The target is an AbrB/MazE/SpoVT family DNA-binding domain-containing protein from Halobacteria.

Target sequence: MSEDAGVVTISKNGSVTIPAEVREVLSVKDQEALLRLPHVEVAERSDGGSSDRVESAGIVKMSEEGVVVIPVEVRTLLGIKGEKTYIRLKNISVGKKLSGGDGSE

Starting nanobody, numbered sequentially along the chain: QVQLQESGGGLVQPGGSLRLSCAASGSLLRLNNAGWYRQAPGKQREPVAISHTDGSTNYAEPVKGRFTISRDNAQNKVYLQMNSLKPEDTAVYYCWLRLIITGENSWGQGTQVTVSS

This is the structural model for those sequences.
Amino acid sequence: MSEDAGVVTISKNGSVTIPAEVREVLSVKDQEALLRLPHVEVAERSDGGSSDRVESAGIVKMSEEGVVVIPVEVRTLLGIKGEKTYIRLKNISVGKKLSGGDGSE
Amino acid sequence: QVQLQESGGGLVQPGGSLRLSCAASGSLLRLNNAGWYRQAPGKQREPVAISHTDGSTNYAEPVKGRFTISRDNAQNKVYLQMNSLKPEDTAVYYCWLRLIITGENSWGQGTQVTVSS
């Protein structure tokens, strides 16, 4: 199962909060998880036109609060290292649920 | 302790090819994003090619179409095939791993690549 998060803000440190409604649909609300982020796109504006600056972030760890860090190497390749800006996340999926001893789902 | 050993660097003429290899120990490659960075004199170390655990790859714009990263999880090795080399590719190339679960980085000591006539 995958889900688009639309346009989100990325901090200078690469932190992004995955929207709560996305976490709810992916069944990872209030828990750590490994997420697959195959499509990280630089958005020109908050309403987001498409961009030719797209990279995979691979597998990232999301905190219980929904925060991921887009890896510095990915941000460097996207040309947004050290910038607070907008990105578009598409096709987010859960790789593994972590906290709470997830081994059944 | 994770240890990374690069090999395959050297001196090559423009237009030539080199294949870098990196042997990893102390961590399983399949649990790590892996890749190559480079640092030219007077410049910051920069990513060149990344191989993620999910099979996806990223390349720096100057090397797209010329460099190919690959990995062999069974032998715990990562490779960089460098074709159509240019003087601008001259740098120390570092093998790099990042463990997915912790985010911990590991670096090799680097191998010199020199592209010169």
């Amino acid at each position: 199962m995958s889900e688009d998060a639309g346009v989100v803000t990325i901090s200078k440190n690469g932190s992004v909060t995955i929207p709560a409604e996305v976490r709810e649909v992916l069944s990872v609300k209030d828990q750590e998880a490994l997420l697959r982020l195959p499509h990280v796109e630089v958005a020109e504006r908050s309403d987001g036109g498409s961009s030719d600056r797209v990279e995979s972030a691979g597998i990232v760890k999301m905190s219980e609060e929904g925060v991921v860090v887009i890896p510095v190497e990915v941000r460097t390749l996207l040309g947004i290292k050290g910038e607070k800006t907008y990105i578009r996340l598409k096709n987010i999926s859960v790789g593994k649920k972590l906290s709470g001893g997830d081994g059944s789902e | 302790q994770v240890q990374l050993q690069e090999s395959g660097g050297g001196l090559v003429q423009p237009g030539g090819s080199l294949r870098l290899s990196c042997a990893a120990s102390g961590s399983l490659l399949r649990l790590n994003n892996a890749g190559w960075y480079r640092q030219a004199p007077g410049k910051q170390r920069e990513p060149v090619a990344i191989s993620h655990t999910d099979g996806s790859t990223n390349y720096a714009e100057p090397v797209k179409g010329r460099f190919t990263i690959s990995r062999d999880n069974a032998q715990n090795k990562v490779y960089l095939q460098m074709n159509s080399l240019k003087p601008e590719d001259t740098a120390v190339y570092y093998c790099w791993l990042r463990l997915i679960i912790t985010g911990e980085n590991s670096w090799g000591q680097g191998t010199q690549v020199t592209v010169s006539s």

All structures and binding effects described here are computed predictions, not measurements.

## Design 1: position 58

With p.Asn58Gly in CDR2, predicted affinity is higher than at the start. Asn58 lay against target Glu55 and Leu77 and hydrogen-bonded to the target's Ser56 backbone; glycine only grazes the first two. Binder His52 now bonds to that backbone, although binder Ile50 loses Leu77. Removing the side chain may let CDR2 settle more comfortably. This becomes the running best.

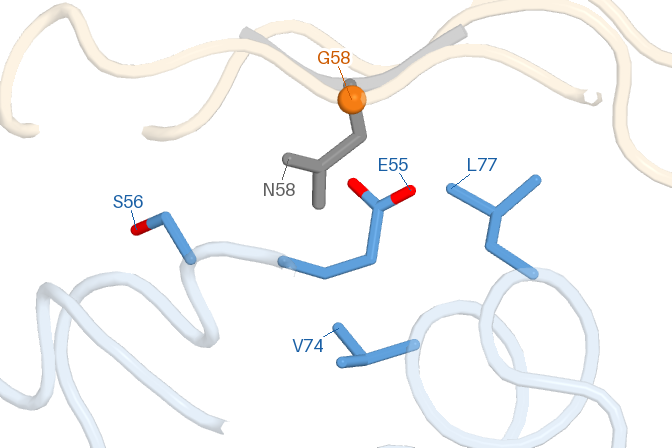
The p.Asn58Gly swap (old side chain gray, new orange) beside target Glu55, Ser56, Val74 and Leu77 (blue). Dashes in these pictures mark polar contacts in a single prediction; the text counts only contacts that most of the models share.

## Design 2: position 50

The CDR2 swap p.Ile50Tyr scores far below the running best. Ile50 rests against the target's helical Glu73, whereas the tyrosine variant cannot be placed reliably. This spot probably suits a compact, nonpolar side chain.

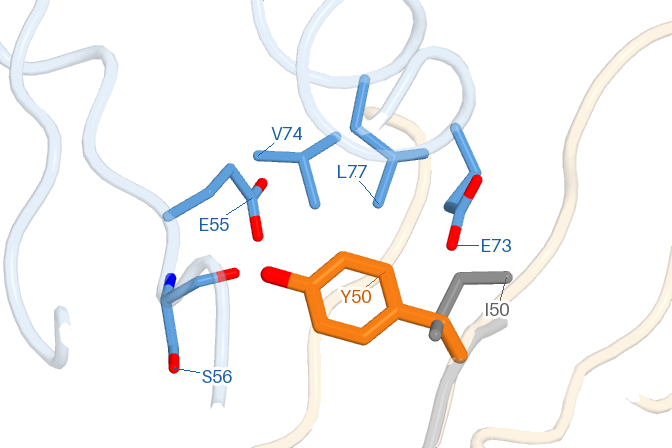
The p.Ile50Tyr variant, laid onto the earlier pose, with target Glu73, Val74 and Leu77.

## Design 3: positions 53 and 59

Pairing p.Thr53Pro/p.Tyr59Phe in CDR2 gives higher predicted affinity. Proline packs against target Ile59, a nonpolar strand residue that threonine only brushed, while binder position 59 stays marginal to target Glu55 and Leu77. Elsewhere, binder Asn33 gains a hydrogen bond to target Glu73, Ile50 recovers Leu77, and the Ile101 backbone bonds to target Lys61. Proline might steady the loop, but the credit cannot be divided. Both swaps are carried forward.

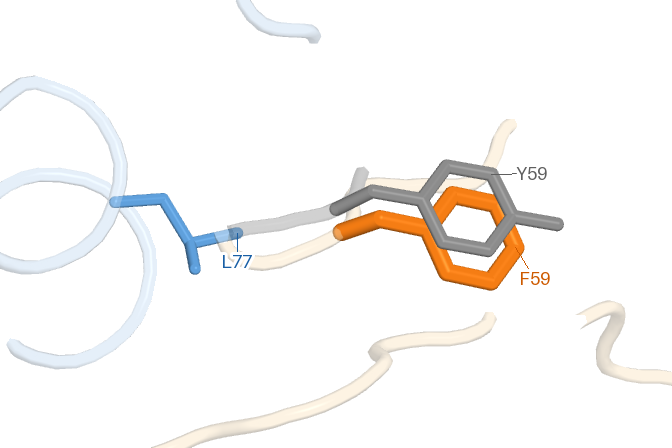
The p.Tyr59Phe swap beside target Leu77.

## Design 4: positions 50 and 59

Predicted affinity is far lower with p.Ile50Asn/p.Phe59Val, and no dependable pose emerges. Ile50 had covered target Glu73 and Leu77, while Phe59 was peripheral. A polar amide is plausibly a poor partner for leucine, though either swap could be responsible.

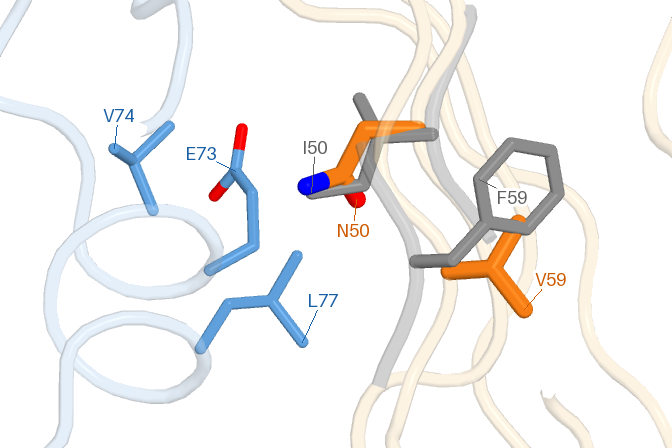
The p.Ile50Asn/p.Phe59Val swaps with target Glu73, Val74 and Leu77.

## Design 5: positions 52 and 54

The CDR2 pair p.His52Leu/p.Asp54Gly scores far below the running best, leaving the binding mode uncertain. His52 lay along target Ser56, Ala57 and Gly58, and Asp54 against target Arg36 and Ile59. Leucine cannot make histidine's side-chain hydrogen bond, and glycine has no side chain, so two supports are probably lost together.

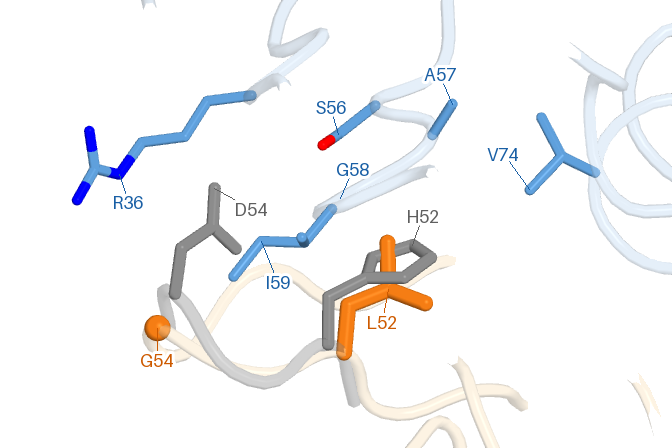
The p.His52Leu/p.Asp54Gly swaps with target Arg36, Ser56, Ala57, Gly58 and Ile59.

## Design 6: positions 33 and 99

With p.Asn33Ser/p.Leu99Asn, in CDR1 and CDR3 respectively, predicted affinity is far higher. The contacts do not explain it: serine gives up Asn33's hydrogen bond and only skims target Glu73, and neither residue at 99 touches the target consistently. An effect on loop shape is conceivable. The pair joins the running best.

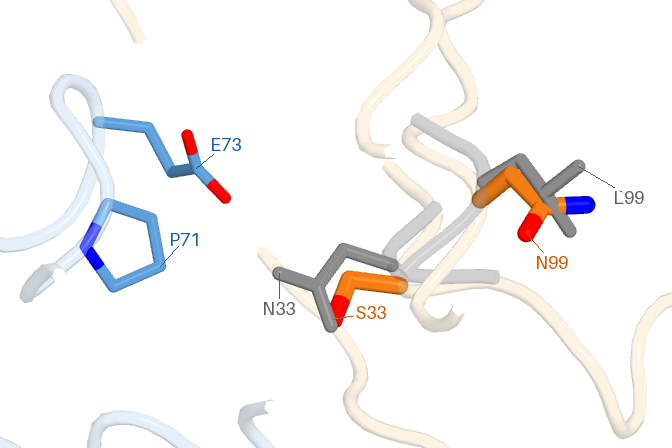
The p.Asn33Ser/p.Leu99Asn swaps with target Pro71 and Glu73.

## Design 7: positions 52 and 59

Combining p.His52Tyr/p.Phe59Gln scores far below the new running best. Tyrosine keeps histidine's hydrogen bond and packing and also reaches target Val74, but binder Ile50 loses Leu77. Gln59 remains at the fringe. The larger ring may disturb its neighbours, although the glutamine could contribute too.

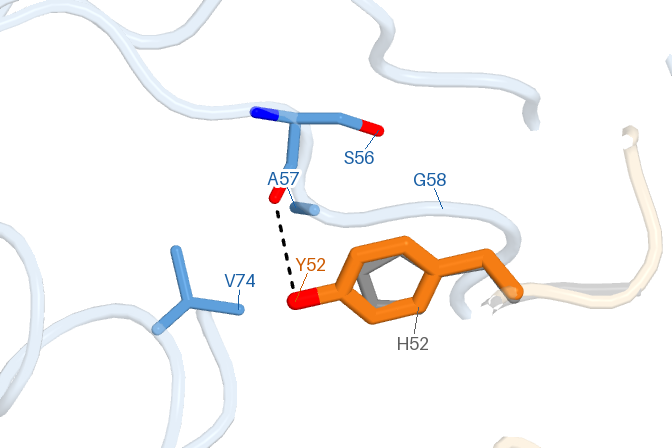
The p.His52Tyr swap with target Ser56, Ala57, Gly58 and Val74.

## Design 8: positions 56 and 58

Predicted affinity is lower for p.Ser56Leu/p.Gly58Asn in CDR2. Binder Ser56 trades its hydrogen bond to target Ser56 for leucine packing on that residue and Pro38. Asn58 regains its original contacts, and binder Pro53 sits closer to target Ile59. The added contact does not pay, consistent with the earlier preference for glycine, though the lost serine bond may also matter.

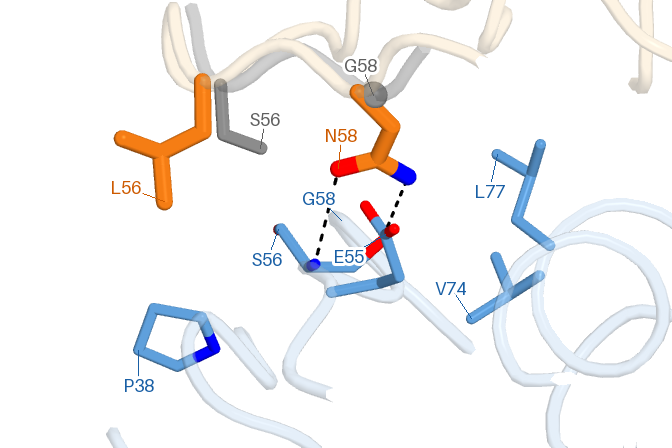
The p.Ser56Leu/p.Gly58Asn swaps with target Pro38, Glu55, Ser56 and Leu77.

## Design 9: positions 58 and 59

The pair p.Gly58Asp/p.Phe59Tyr scores far below the running best. Unlike glycine, aspartate bonds to the target's Ser56 backbone, but it brings a negative charge close to target Glu55. Binder Ile50 loses Leu77, and Tyr59 stays peripheral. Charge repulsion is a likely contributor.

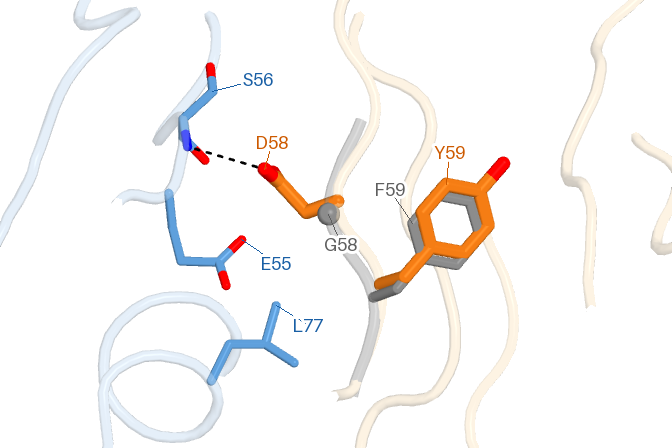
The p.Gly58Asp/p.Phe59Tyr swaps with target Glu55, Ser56 and Leu77.

## Design 10: positions 54 and 59

With p.Asp54Val/p.Phe59Tyr, predicted affinity is lower. Valine keeps contact with target Ile59, which binder Pro53 also packs against, but loses both the packing and the salt bridge with target Arg36. Tyr59 changes little at the interface, making the missing charge pair the likelier cause.

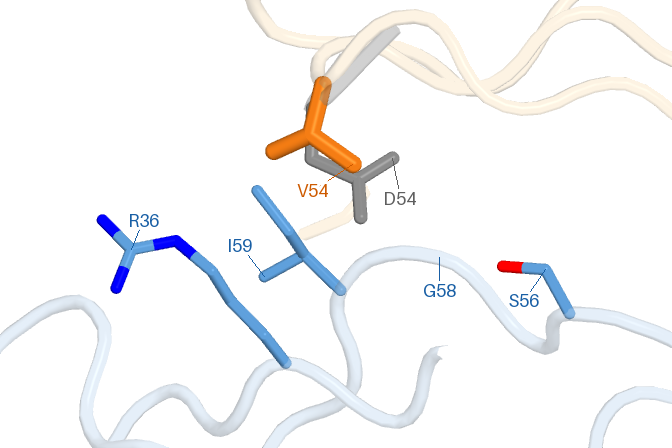
The p.Asp54Val swap with target Arg36, Gly58 and Ile59.

## Design 11: position 101

The CDR3 swap p.Ile101Leu scores about level with the running best. Both isomers cover target Leu34 and keep the backbone hydrogen bond to target Lys61, so the branching seems unimportant here. Isoleucine stays.

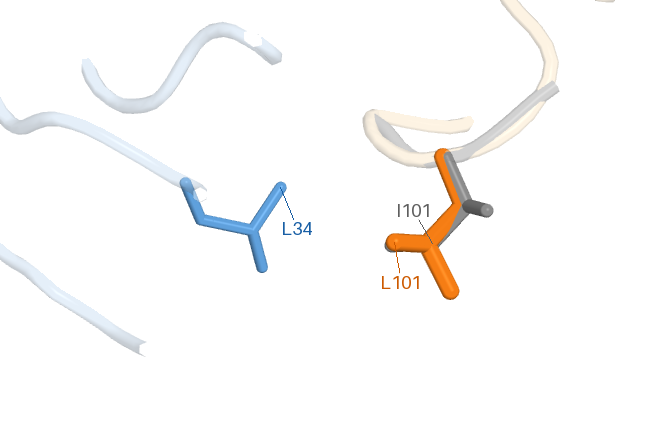
The p.Ile101Leu swap beside target Leu34.

## Design 12: positions 58 and 96

Predicted affinity is far lower with p.Gly58Lys/p.Trp96Tyr, which yields no convincing pose. Lysine might have complemented target Glu55, but it puts a long side chain where glycine has done best. Tyrosine shrinks the CDR3 ring that lay against target Glu73. The two effects cannot be separated.

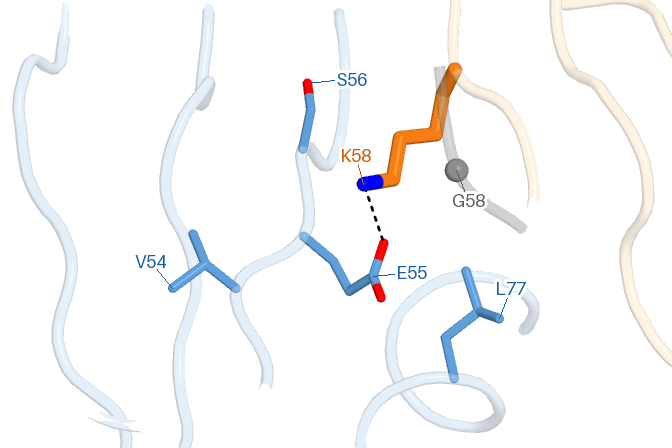
The p.Gly58Lys swap with target Val54, Glu55, Ser56 and Leu77.

## Design 13: position 98

On its own, p.Arg98Thr in CDR3 scores far below the running best. Arginine packed against target Pro71 and formed a salt bridge with Glu73; the short, neutral threonine makes no lasting contact. Binder Tyr37 picks up a hydrogen bond to Glu73 and Ile50 reaches target Val74, but these apparently cannot replace arginine's reach and charge.

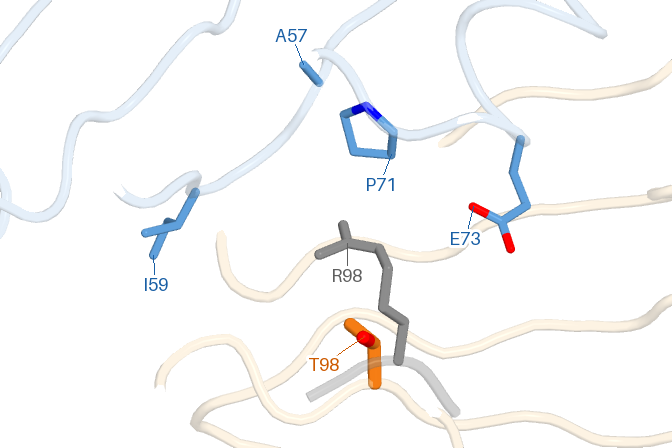
The p.Arg98Thr swap with target Ala57, Ile59, Pro71 and Glu73.

## Design 14: positions 53 and 59

For p.Pro53Leu/p.Phe59His, predicted affinity is lower. Leucine packs on target Ile59, which proline touches only lightly in the running best, and His59 is as marginal as phenylalanine. The contacts offer no explanation, though proline's rigidity may be missed.

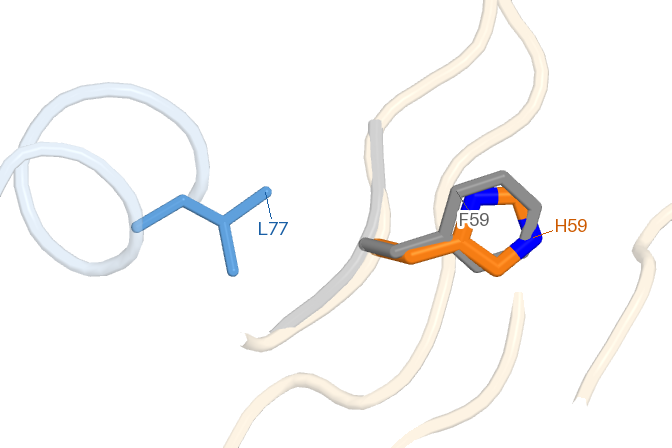
The p.Phe59His swap beside target Leu77.

## Design 15: positions 96 and 101

The CDR3 pair p.Trp96Asn/p.Ile101Leu scores below the running best. Asparagine loses tryptophan's packing against target Glu73, while leucine keeps isoleucine's contacts and adds target Leu98. Since the leucine swap alone was neutral, losing the broad indole ring probably accounts for the drop.

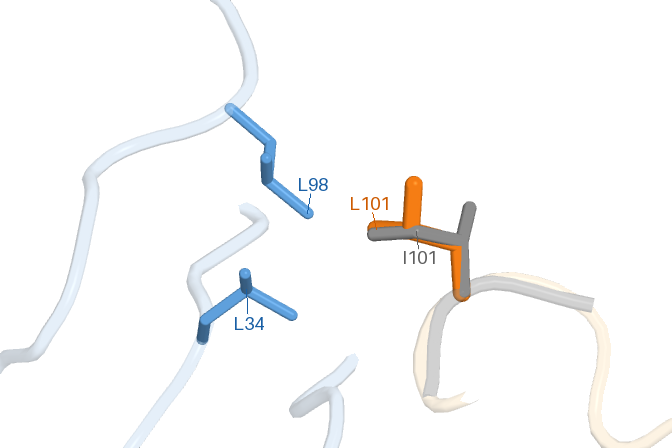
The p.Ile101Leu swap with target Leu34 and Leu98.

## Design 16: position 54

With p.Asp54Ile alone, predicted affinity is lower. Isoleucine packs more widely, adding target Pro38 and Gly58 to Arg36 and Ile59, but cannot form the salt bridge, and binder Ile101 slips off target Leu34. Alongside the valine and glycine variants, this suggests that charge matters more here than nonpolar surface.

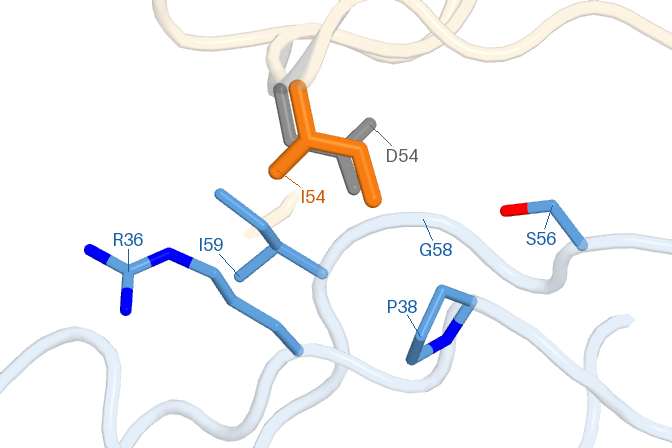
The p.Asp54Ile swap with target Arg36, Pro38, Gly58 and Ile59.

## What the predictions favor

The overall best is design 6, carrying p.Asn33Ser/p.Thr53Pro/p.Asn58Gly/p.Tyr59Phe/p.Leu99Asn. It scores far above the start, with a confidently modelled interface.

Its sequence: QVQLQESGGGLVQPGGSLRLSCAASGSLLRLNSAGWYRQAPGKQREPVAISHPDGSTGFAEPVKGRFTISRDNAQNKVYLQMNSLKPEDTAVYYCWLRNIITGENSWGQGTQVTVSS

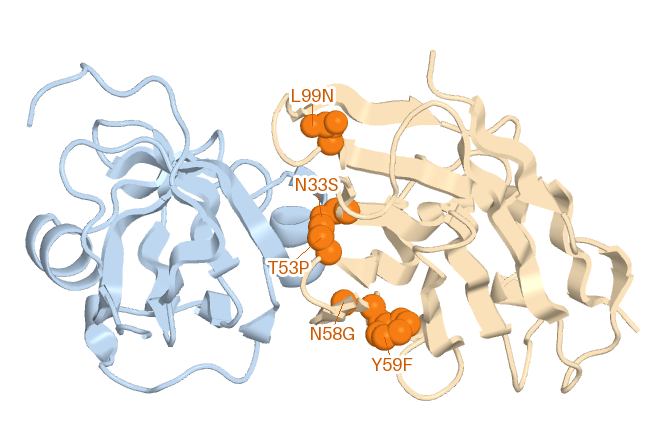
The whole final complex, with the target pale blue, the binder pale orange and side chains that differ from the start as orange spheres.

The predictions favor complementary charges: binder Arg98 against target Glu73 and Asp54 against target Arg36, each supported by a single swap. Framework Lys64 also pairs with target Glu55, though it was never varied.

On the target's helix, they favor compact, nonpolar Ile50 and the broad ring of Trp96, beside framework Pro47. Along target residues 56 to 58, His52 and Ser56 supply hydrogen bonds, with glycine preferred at binder position 58. Binder Ile100 covers target Ile59, and either isoleucine or leucine at 101 suits target Leu34. Ser33, Pro53, Phe59 and Asn99 are worth keeping, although they arrived in pairs and their individual roles are unresolved.

The predictions argue against tyrosine at binder position 50, an acid near target Glu55, shrinking Trp96, and giving up the charge at 54 or 98. Extra packing or an additional hydrogen bond does not by itself raise predicted affinity.